A nanobody on the helix, strand and loop surface of an alpha/beta hydrolase-fold protein

The surface in question belongs to a bacterial protein with the alpha/beta hydrolase fold, a fold shared by many enzymes; the sequence used here may be only one domain of it. The binder, a nanobody, covers a patch built from three kinds of structure: helical segments, a strand with an exposed tryptophan and histidine, and nearby loops rich in tyrosine. The patch is mostly greasy and aromatic, with a few polar groups and one acidic side chain. Structures and effects on binding alike came from a prediction model and its scoring of the interface; nothing was measured.

Target sequence: ILIGESMGGLNVLILGLSHPELFSRVASLCPGVYLDSPFSDLDKIMAAMKRTGAEPKVALGIYLMAKKYISNEEEWKNISPIELIKKADSQYPELYLSCGLYDKFGNYEGSEALANLAVSKGVKTQWHPLYGGHCAMDIYSLSNFLIIN
Starting nanobody sequence: QVQLVESGGGLVQTGGSLRLSCAASGRTLGVVIMGWFRQAPGKEREFVSSILWSAGITFYANSVKGRFTISRDNAKNTVYLQMNSLKAEDTAVYYCAASNVIYGGELRPDDVDYWGQGTQVTVSS

Residues are numbered sequentially along each chain. On the target, the helices offer Tyr108, Glu112, Asn116, Val119 and Ser120, the strand runs from Thr125 to Pro129, and the loops add Leu101, Tyr102 and Tyr131. On the binder, CDR1 set Val32 against Trp127 and Pro129. CDR2 laid Leu52, Ala55, Ile57 and Phe59 along Asn116, Val119 and Ser120, while Ser54 hydrogen-bonded to Glu112. CDR3 ran beside the strand, with Ile102 paired backbone to backbone with Trp127, between Val101 at His128 and Tyr103 at Gln126. Each trial made two replacements in the parent sequence, the best design so far, and a pair was kept only if it ranked higher.

Trial 1 combined Leu29→Phe in CDR1 with Gly105→Arg in CDR3, and the variant ranked far lower than the parent sequence. Leu29 had made only light contact with the target's Leu101, Tyr102 and Tyr131, and Gly105 had just brushed Val119. The model found no placement of the variant it could trust, so the new contacts cannot be read. Both replacements add bulk, and Arg105 also brings a positive charge near a greasy valine; either could have been unwelcome.

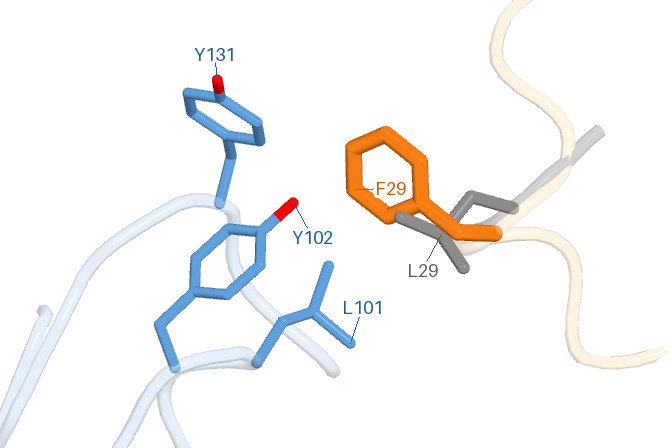
Leu29→Phe, with the old side chain in gray, the new one in orange and the target's Leu101, Tyr102 and Tyr131 in blue. The close-ups each come from a single predicted structure, whose polar contacts are dashed; the text follows the consensus of the predictions, so the two can differ.

Trial 2 brought in Phe59→Trp at the end of CDR2 and Gly104→His in CDR3. Predicted affinity was far lower, and the parent sequence stayed. Phe59 had rested against the target's Val119, and Gly104 had lightly met Val119 and Thr125. Again the variant had no reliable predicted pose. Tryptophan is still aromatic and greasy, so lost character is a poor explanation at 59; added size at one or both positions is a more natural suspect.

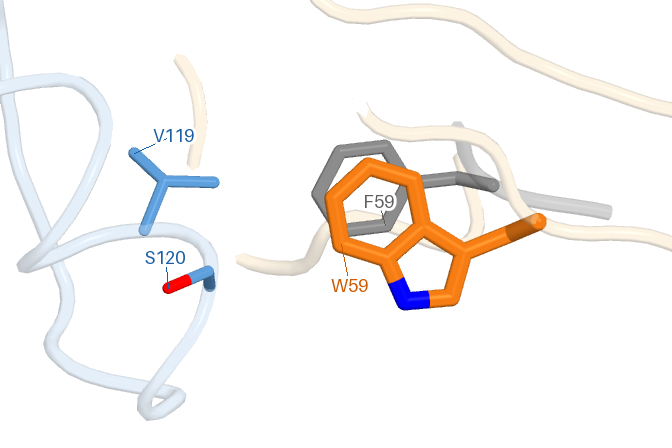
Phe59→Trp, with the target's Val119 and Ser120.

Trial 3 tested Ile57→His in CDR2 together with Gly104→Ile in CDR3, and it too ranked far lower. Ile57 had sat against the target's Ser120, while Gly104 had its slight contacts with Val119 and Thr125. The prediction gave no dependable arrangement for either new side chain. Histidine is more polar than isoleucine, and isoleucine is much larger than glycine, so either change might have disturbed the fit. The parent sequence was unchanged.

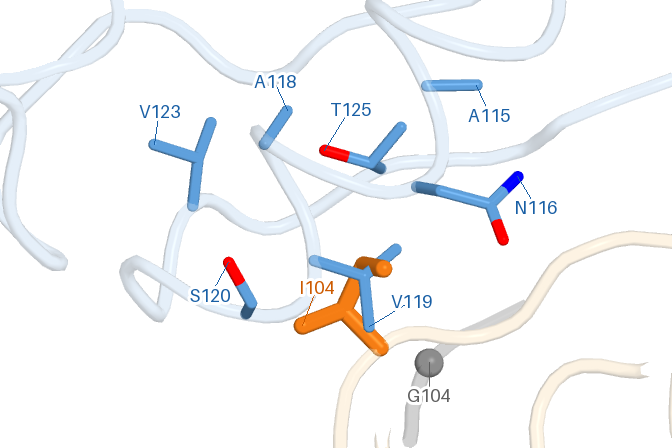
Gly104→Ile, the variant laid onto the earlier design's pose, with the target's Ala115, Asn116, Ala118, Val119, Ser120, Val123 and Thr125.

Trial 4 joined Phe59→Val in CDR2 to Asn100→Ile at the start of CDR3. It fell far below the parent sequence in rank. Phe59 was the side chain lying on the target's Val119; Asn100 had only a faint contact with Trp127 and Pro129. With no trustworthy pose, what Val59 and Ile100 would touch is unknown. Valine is greasy but smaller than phenylalanine and has no ring, so it may cover Val119 less well, though Ile100 could equally share the blame.

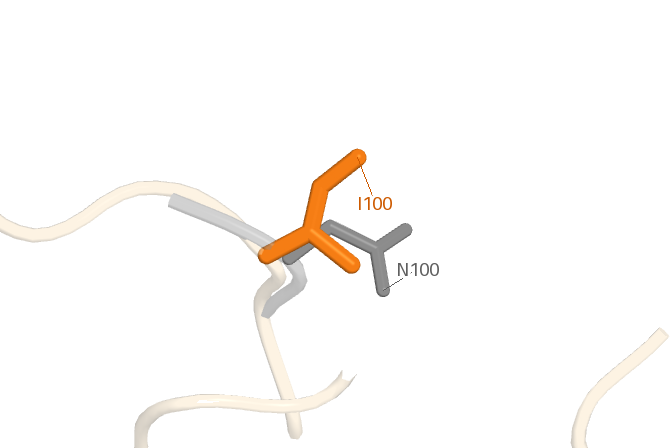
Asn100→Ile, the variant laid onto the earlier design's pose; no target residue is close enough to be drawn.

Trial 5 put Val32→Pro in CDR1 alongside Ile102→Val in CDR3, and the variant ranked higher, becoming the new parent sequence. Pro32 kept the contacts Val32 had made with the target's Trp127 and Pro129. Val102 kept both the backbone pairing with Trp127 and the side-chain contact there. Elsewhere, Leu29 now lay against Tyr102, and Ile57 reached Asn116. Those extra contacts may account for the gain, but the trial cannot say which replacement brought them.

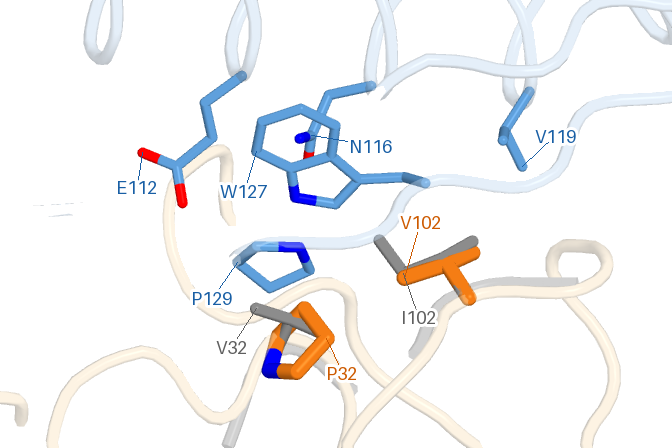
Ile102→Val and Val32→Pro, with the target's Glu112, Asn116, Val119, Trp127 and Pro129.

Trial 6 started from that new parent sequence and made Leu52→Asn in CDR2 and Asn100→Trp in CDR3. Predicted affinity dropped a long way, so the pair was discarded. Leu52 had been wedged against the target's Asn116 and Val119; Asn100 still made only a marginal contact with Trp127 and Pro129. The model offered no settled pose. Asn52 would put a polar group where a greasy one had met Val119, and Trp100 is far bulkier than what it replaced, so both are plausible causes.

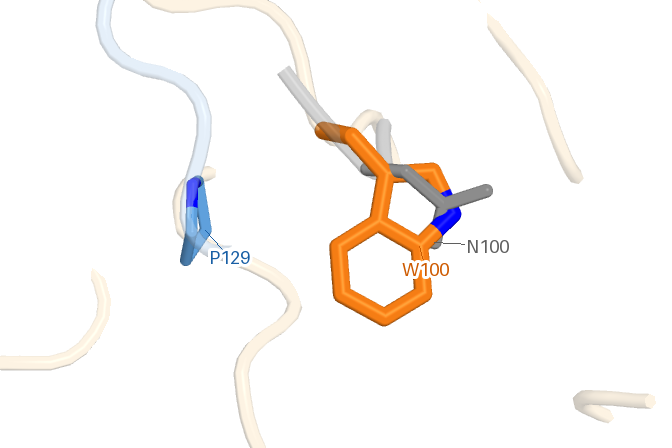
Asn100→Trp, the variant laid onto the earlier design's pose, with the target's Pro129.

Trial 7 repeated Leu52→Asn with a different partner, Arg27→Lys in CDR1. The result ranked far lower once more. Arg27 had lain along the target's Tyr131, and Leu52 had its usual place on Asn116 and Val119. No confident structure came back. Lysine keeps the positive charge of arginine, which makes the second poor showing of Asn52 the more suspicious element. Still, it never appeared alone, so this is a suspicion and not a finding.

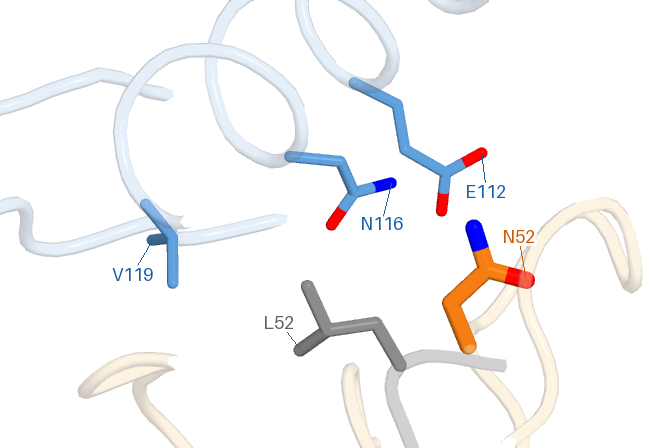
Leu52→Asn, with the target's Glu112, Asn116 and Val119.

Trial 8 carried Ile57→Ser in CDR2 and Val101→Trp in CDR3, and it ranked far below the parent sequence. Ile57 had been touching the target's Asn116 and Ser120, and Val101 had been sitting on His128. The predicted pose of the variant was too uncertain to interpret. Serine gives up most of the greasy surface of isoleucine, while tryptophan is much larger than valine; a loss on one side, crowding on the other, or both would fit.

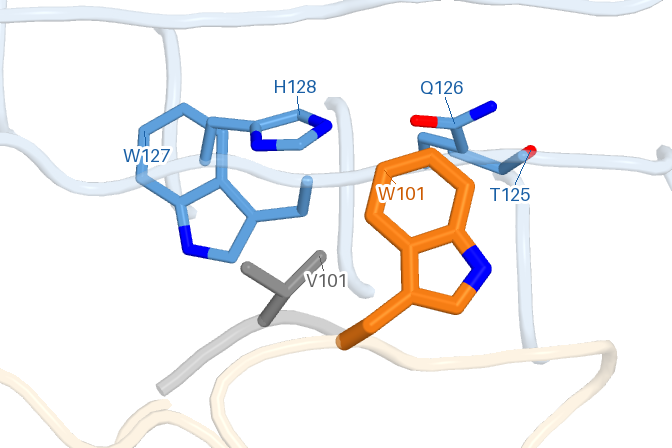
Val101→Trp, the variant laid onto the earlier design's pose, with the target's Thr125, Gln126, Trp127 and His128.

Trial 9 returned position 102 to its original residue with Val102→Ile and added Asp111→Glu, also in CDR3. This variant ranked higher and became the parent sequence. Ile102 held the same backbone pairing and side-chain contact with the target's Trp127 as Val102 had. Position 111 had no steady contact with the target before or after, and its negative charge was kept. Ile57 even lost its contact with Asn116. The contacts therefore do not explain the improvement, and neither replacement can claim it.

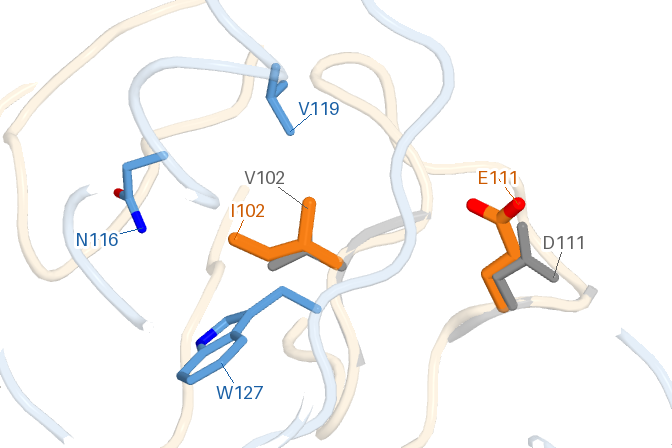
Val102→Ile and Asp111→Glu, with the target's Asn116, Val119 and Trp127.

Trial 10 changed two CDR1 residues, Arg27→Phe and Leu29→Thr, and ranked lower, though not by the wide margin seen in many other trials. Leu29 had been lying on the target's Tyr102 while its backbone hydrogen-bonded to Tyr131. Thr29 touched Leu101 instead, and the hydrogen bond was gone. Phe27 lost even the slight contact Arg27 had with Tyr131, and Pro32 came away from Trp127. Threonine is smaller and more polar than leucine, which may have loosened this edge.

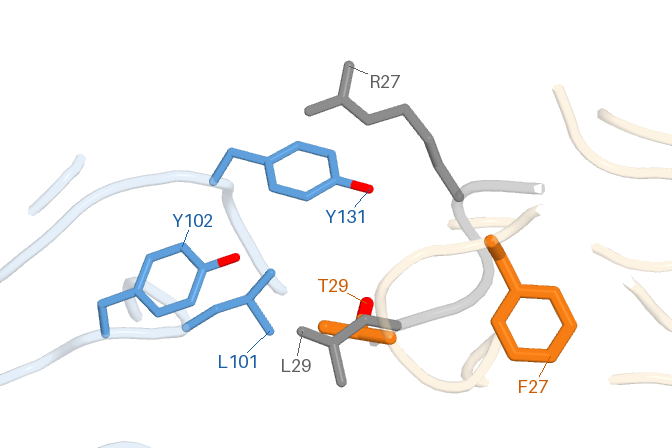
Leu29→Thr and Arg27→Phe, with the target's Leu101, Tyr102 and Tyr131.

Trial 11 revisited CDR1 with Leu29→Val and paired it with Ile57→Gln in CDR2. Predicted affinity was lower, again by a moderate step, and the parent sequence stood. Val29 had no steady contact with the target, losing both Tyr102 and the backbone hydrogen bond to Tyr131. Gln57 still met Ser120. Pro32 lost Trp127, and the backbone hydrogen bond from Ala55 to Asn116 disappeared. Valine is greasy but shorter than leucine, so reach may matter at 29.

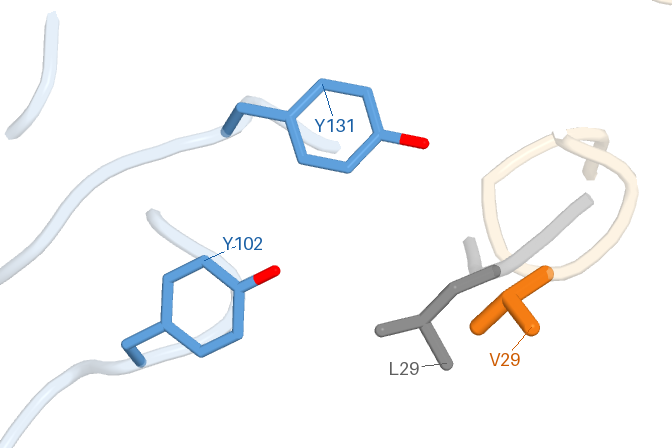
Leu29→Val, with the target's Tyr102 and Tyr131.

Trial 12 altered CDR2 twice, with Leu52→Ile and Ala55→Pro, and ranked far lower. Leu52 had filled the space by the target's Asn116 and Val119; Ala55 had touched Asn116 and hydrogen-bonded to it through its backbone. The variant's pose could not be trusted. Isoleucine is as greasy as leucine and differs mainly in shape. Proline has no backbone N-H to give to a hydrogen bond and is rigid, so it is the likelier culprit, without proof.

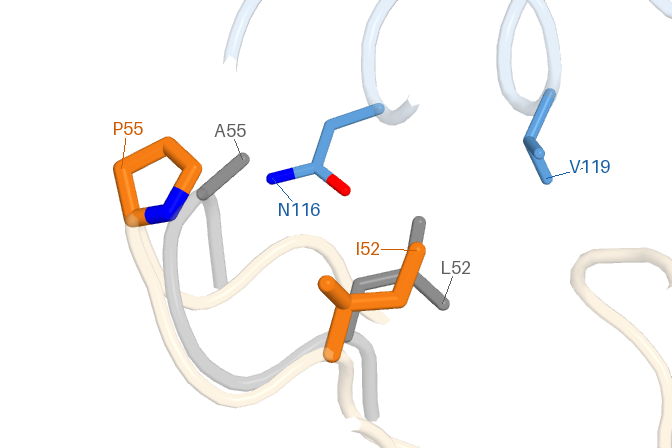
Leu52→Ile and Ala55→Pro, with the target's Asn116 and Val119.

Trial 13 replaced two glycines, Gly30→Phe in CDR1 and Gly105→Tyr in CDR3. The variant ranked far below the parent sequence. Gly30 had come just within reach of the target's Leu101, Tyr108 and Pro129, and Gly105 of Val119. No reliable pose emerged. Both replacements put a large ring where there had been no side chain at all, and crowding is the simplest reading.

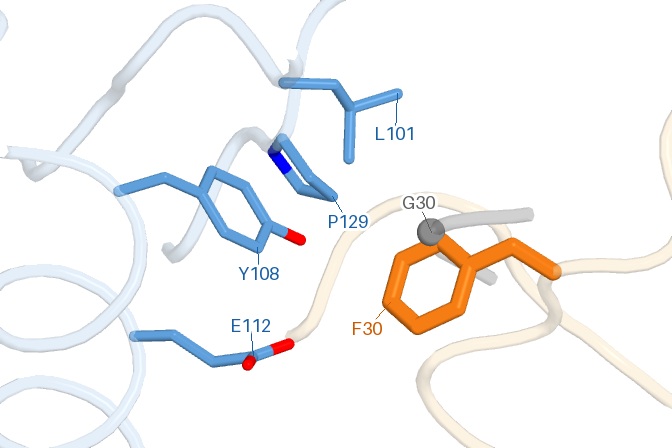
Gly30→Phe, the variant laid onto the earlier design's pose, with the target's Leu101, Tyr108, Glu112 and Pro129.

Trial 14 set Ser54→Ile in CDR2 beside Val101→Ser in CDR3, and predicted affinity was far lower. Here the new contacts could be read. Ile54 still touched the target's Glu112 but had lost the hydrogen bond Ser54 made to it. Ser101 stayed on His128 and gained a hydrogen bond there, and Tyr103 also reached His128. Ala55, however, lost its backbone hydrogen bond to Asn116. A greasy side chain cannot satisfy an acidic one, which may outweigh the gains at His128.

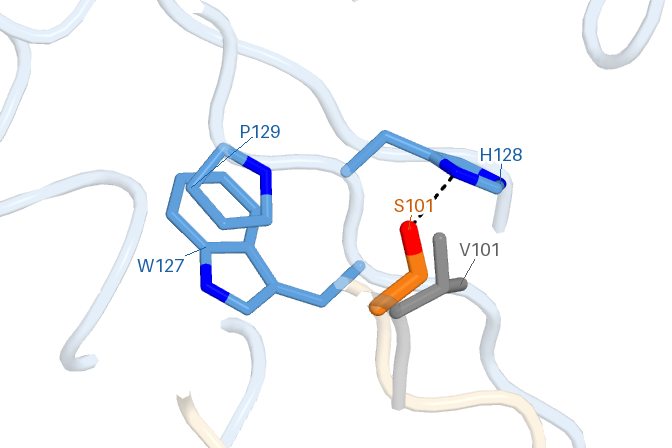
Val101→Ser, with the target's Trp127, His128 and Pro129.

Trial 15 introduced Ala55→Gln in CDR2 and Ile102→Phe in CDR3, and it ranked far lower. Ala55 had contacted the target's Asn116 and hydrogen-bonded to it through its backbone, while Ile102 had paired with Trp127 and covered it. The model could not place the variant with confidence. Both new side chains are larger than the old, so a tight fit at either position would explain the result.

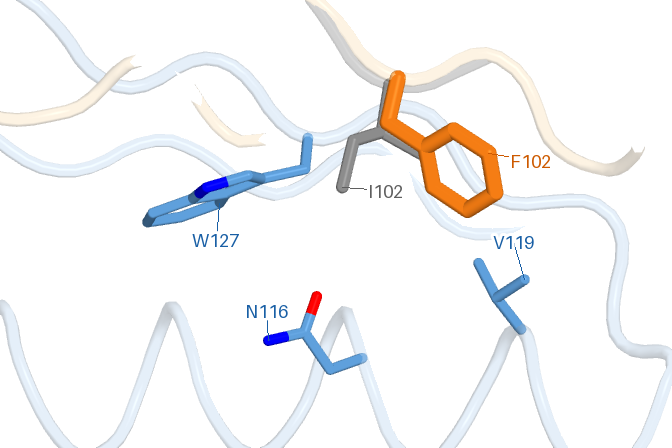
Ile102→Phe, with the target's Asn116, Val119 and Trp127.

Trial 16 made the neighboring CDR3 replacements Ile102→Val and Tyr103→Asp, and the variant ranked far below the parent sequence. Ile102 had its pairing with the target's Trp127, and Tyr103 lay on Gln126. No dependable pose was returned. Val102 had been accepted in an earlier parent sequence, so suspicion falls more on Asp103, which trades a large aromatic ring for a small charged group.

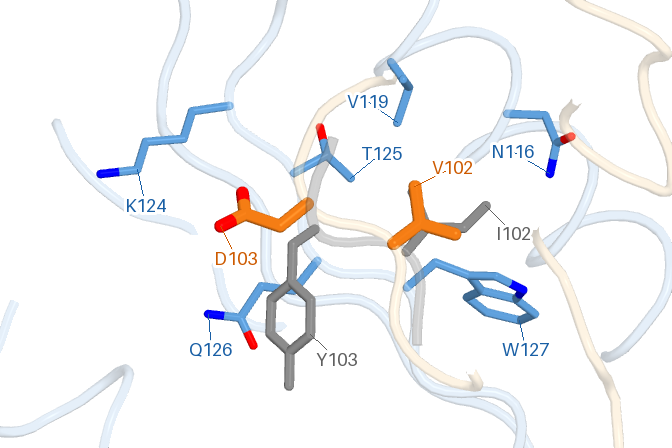
Ile102→Val and Tyr103→Asp, the variant laid onto the earlier design's pose, with the target's Asn116, Val119, Lys124, Thr125, Gln126 and Trp127.

The best design overall was therefore the variant from trial 9. It differs from the starting nanobody by Val32→Pro and Asp111→Glu, and it ranked higher than that start.

Final nanobody sequence: QVQLVESGGGLVQTGGSLRLSCAASGRTLGVPIMGWFRQAPGKEREFVSSILWSAGITFYANSVKGRFTISRDNAKNTVYLQMNSLKAEDTAVYYCAASNVIYGGELRPDEVDYWGQGTQVTVSS

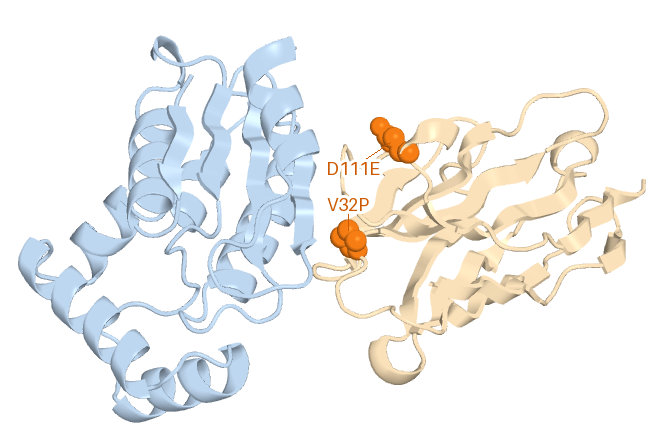
The whole final complex, with the target in pale blue, the binder in pale orange and the side chains that differ from the start as orange spheres.

What, then, does this target want from a binder? Along the strand, the predictions favor a medium-sized greasy residue at 102, where both isoleucine and valine kept the backbone pairing with Trp127. They favor proline at 32, against Trp127 and Pro129, and tyrosine at 103, beside Gln126. Valine suits His128 at 101; serine gained a hydrogen bond there, yet its variant still ranked far lower.

Against the helices, they favor leucine at 52, isoleucine at 57 and phenylalanine at 59, facing Asn116, Val119 and Ser120. They also favor a small residue at 55 that leaves its backbone free to bond Asn116, and serine at 54 to answer Glu112. By the loops, leucine at 29 did better than phenylalanine, threonine or valine.

The things to avoid are large side chains in place of the glycines at 30, 104 and 105, polar groups at 52, and a greasy residue opposite Glu112. All of this keeps its doubt, because every replacement was tried with a partner and none was tested alone. Contacts were an imperfect guide too: Asp111→Glu touched nothing steadily, yet it belongs to the best-ranked design.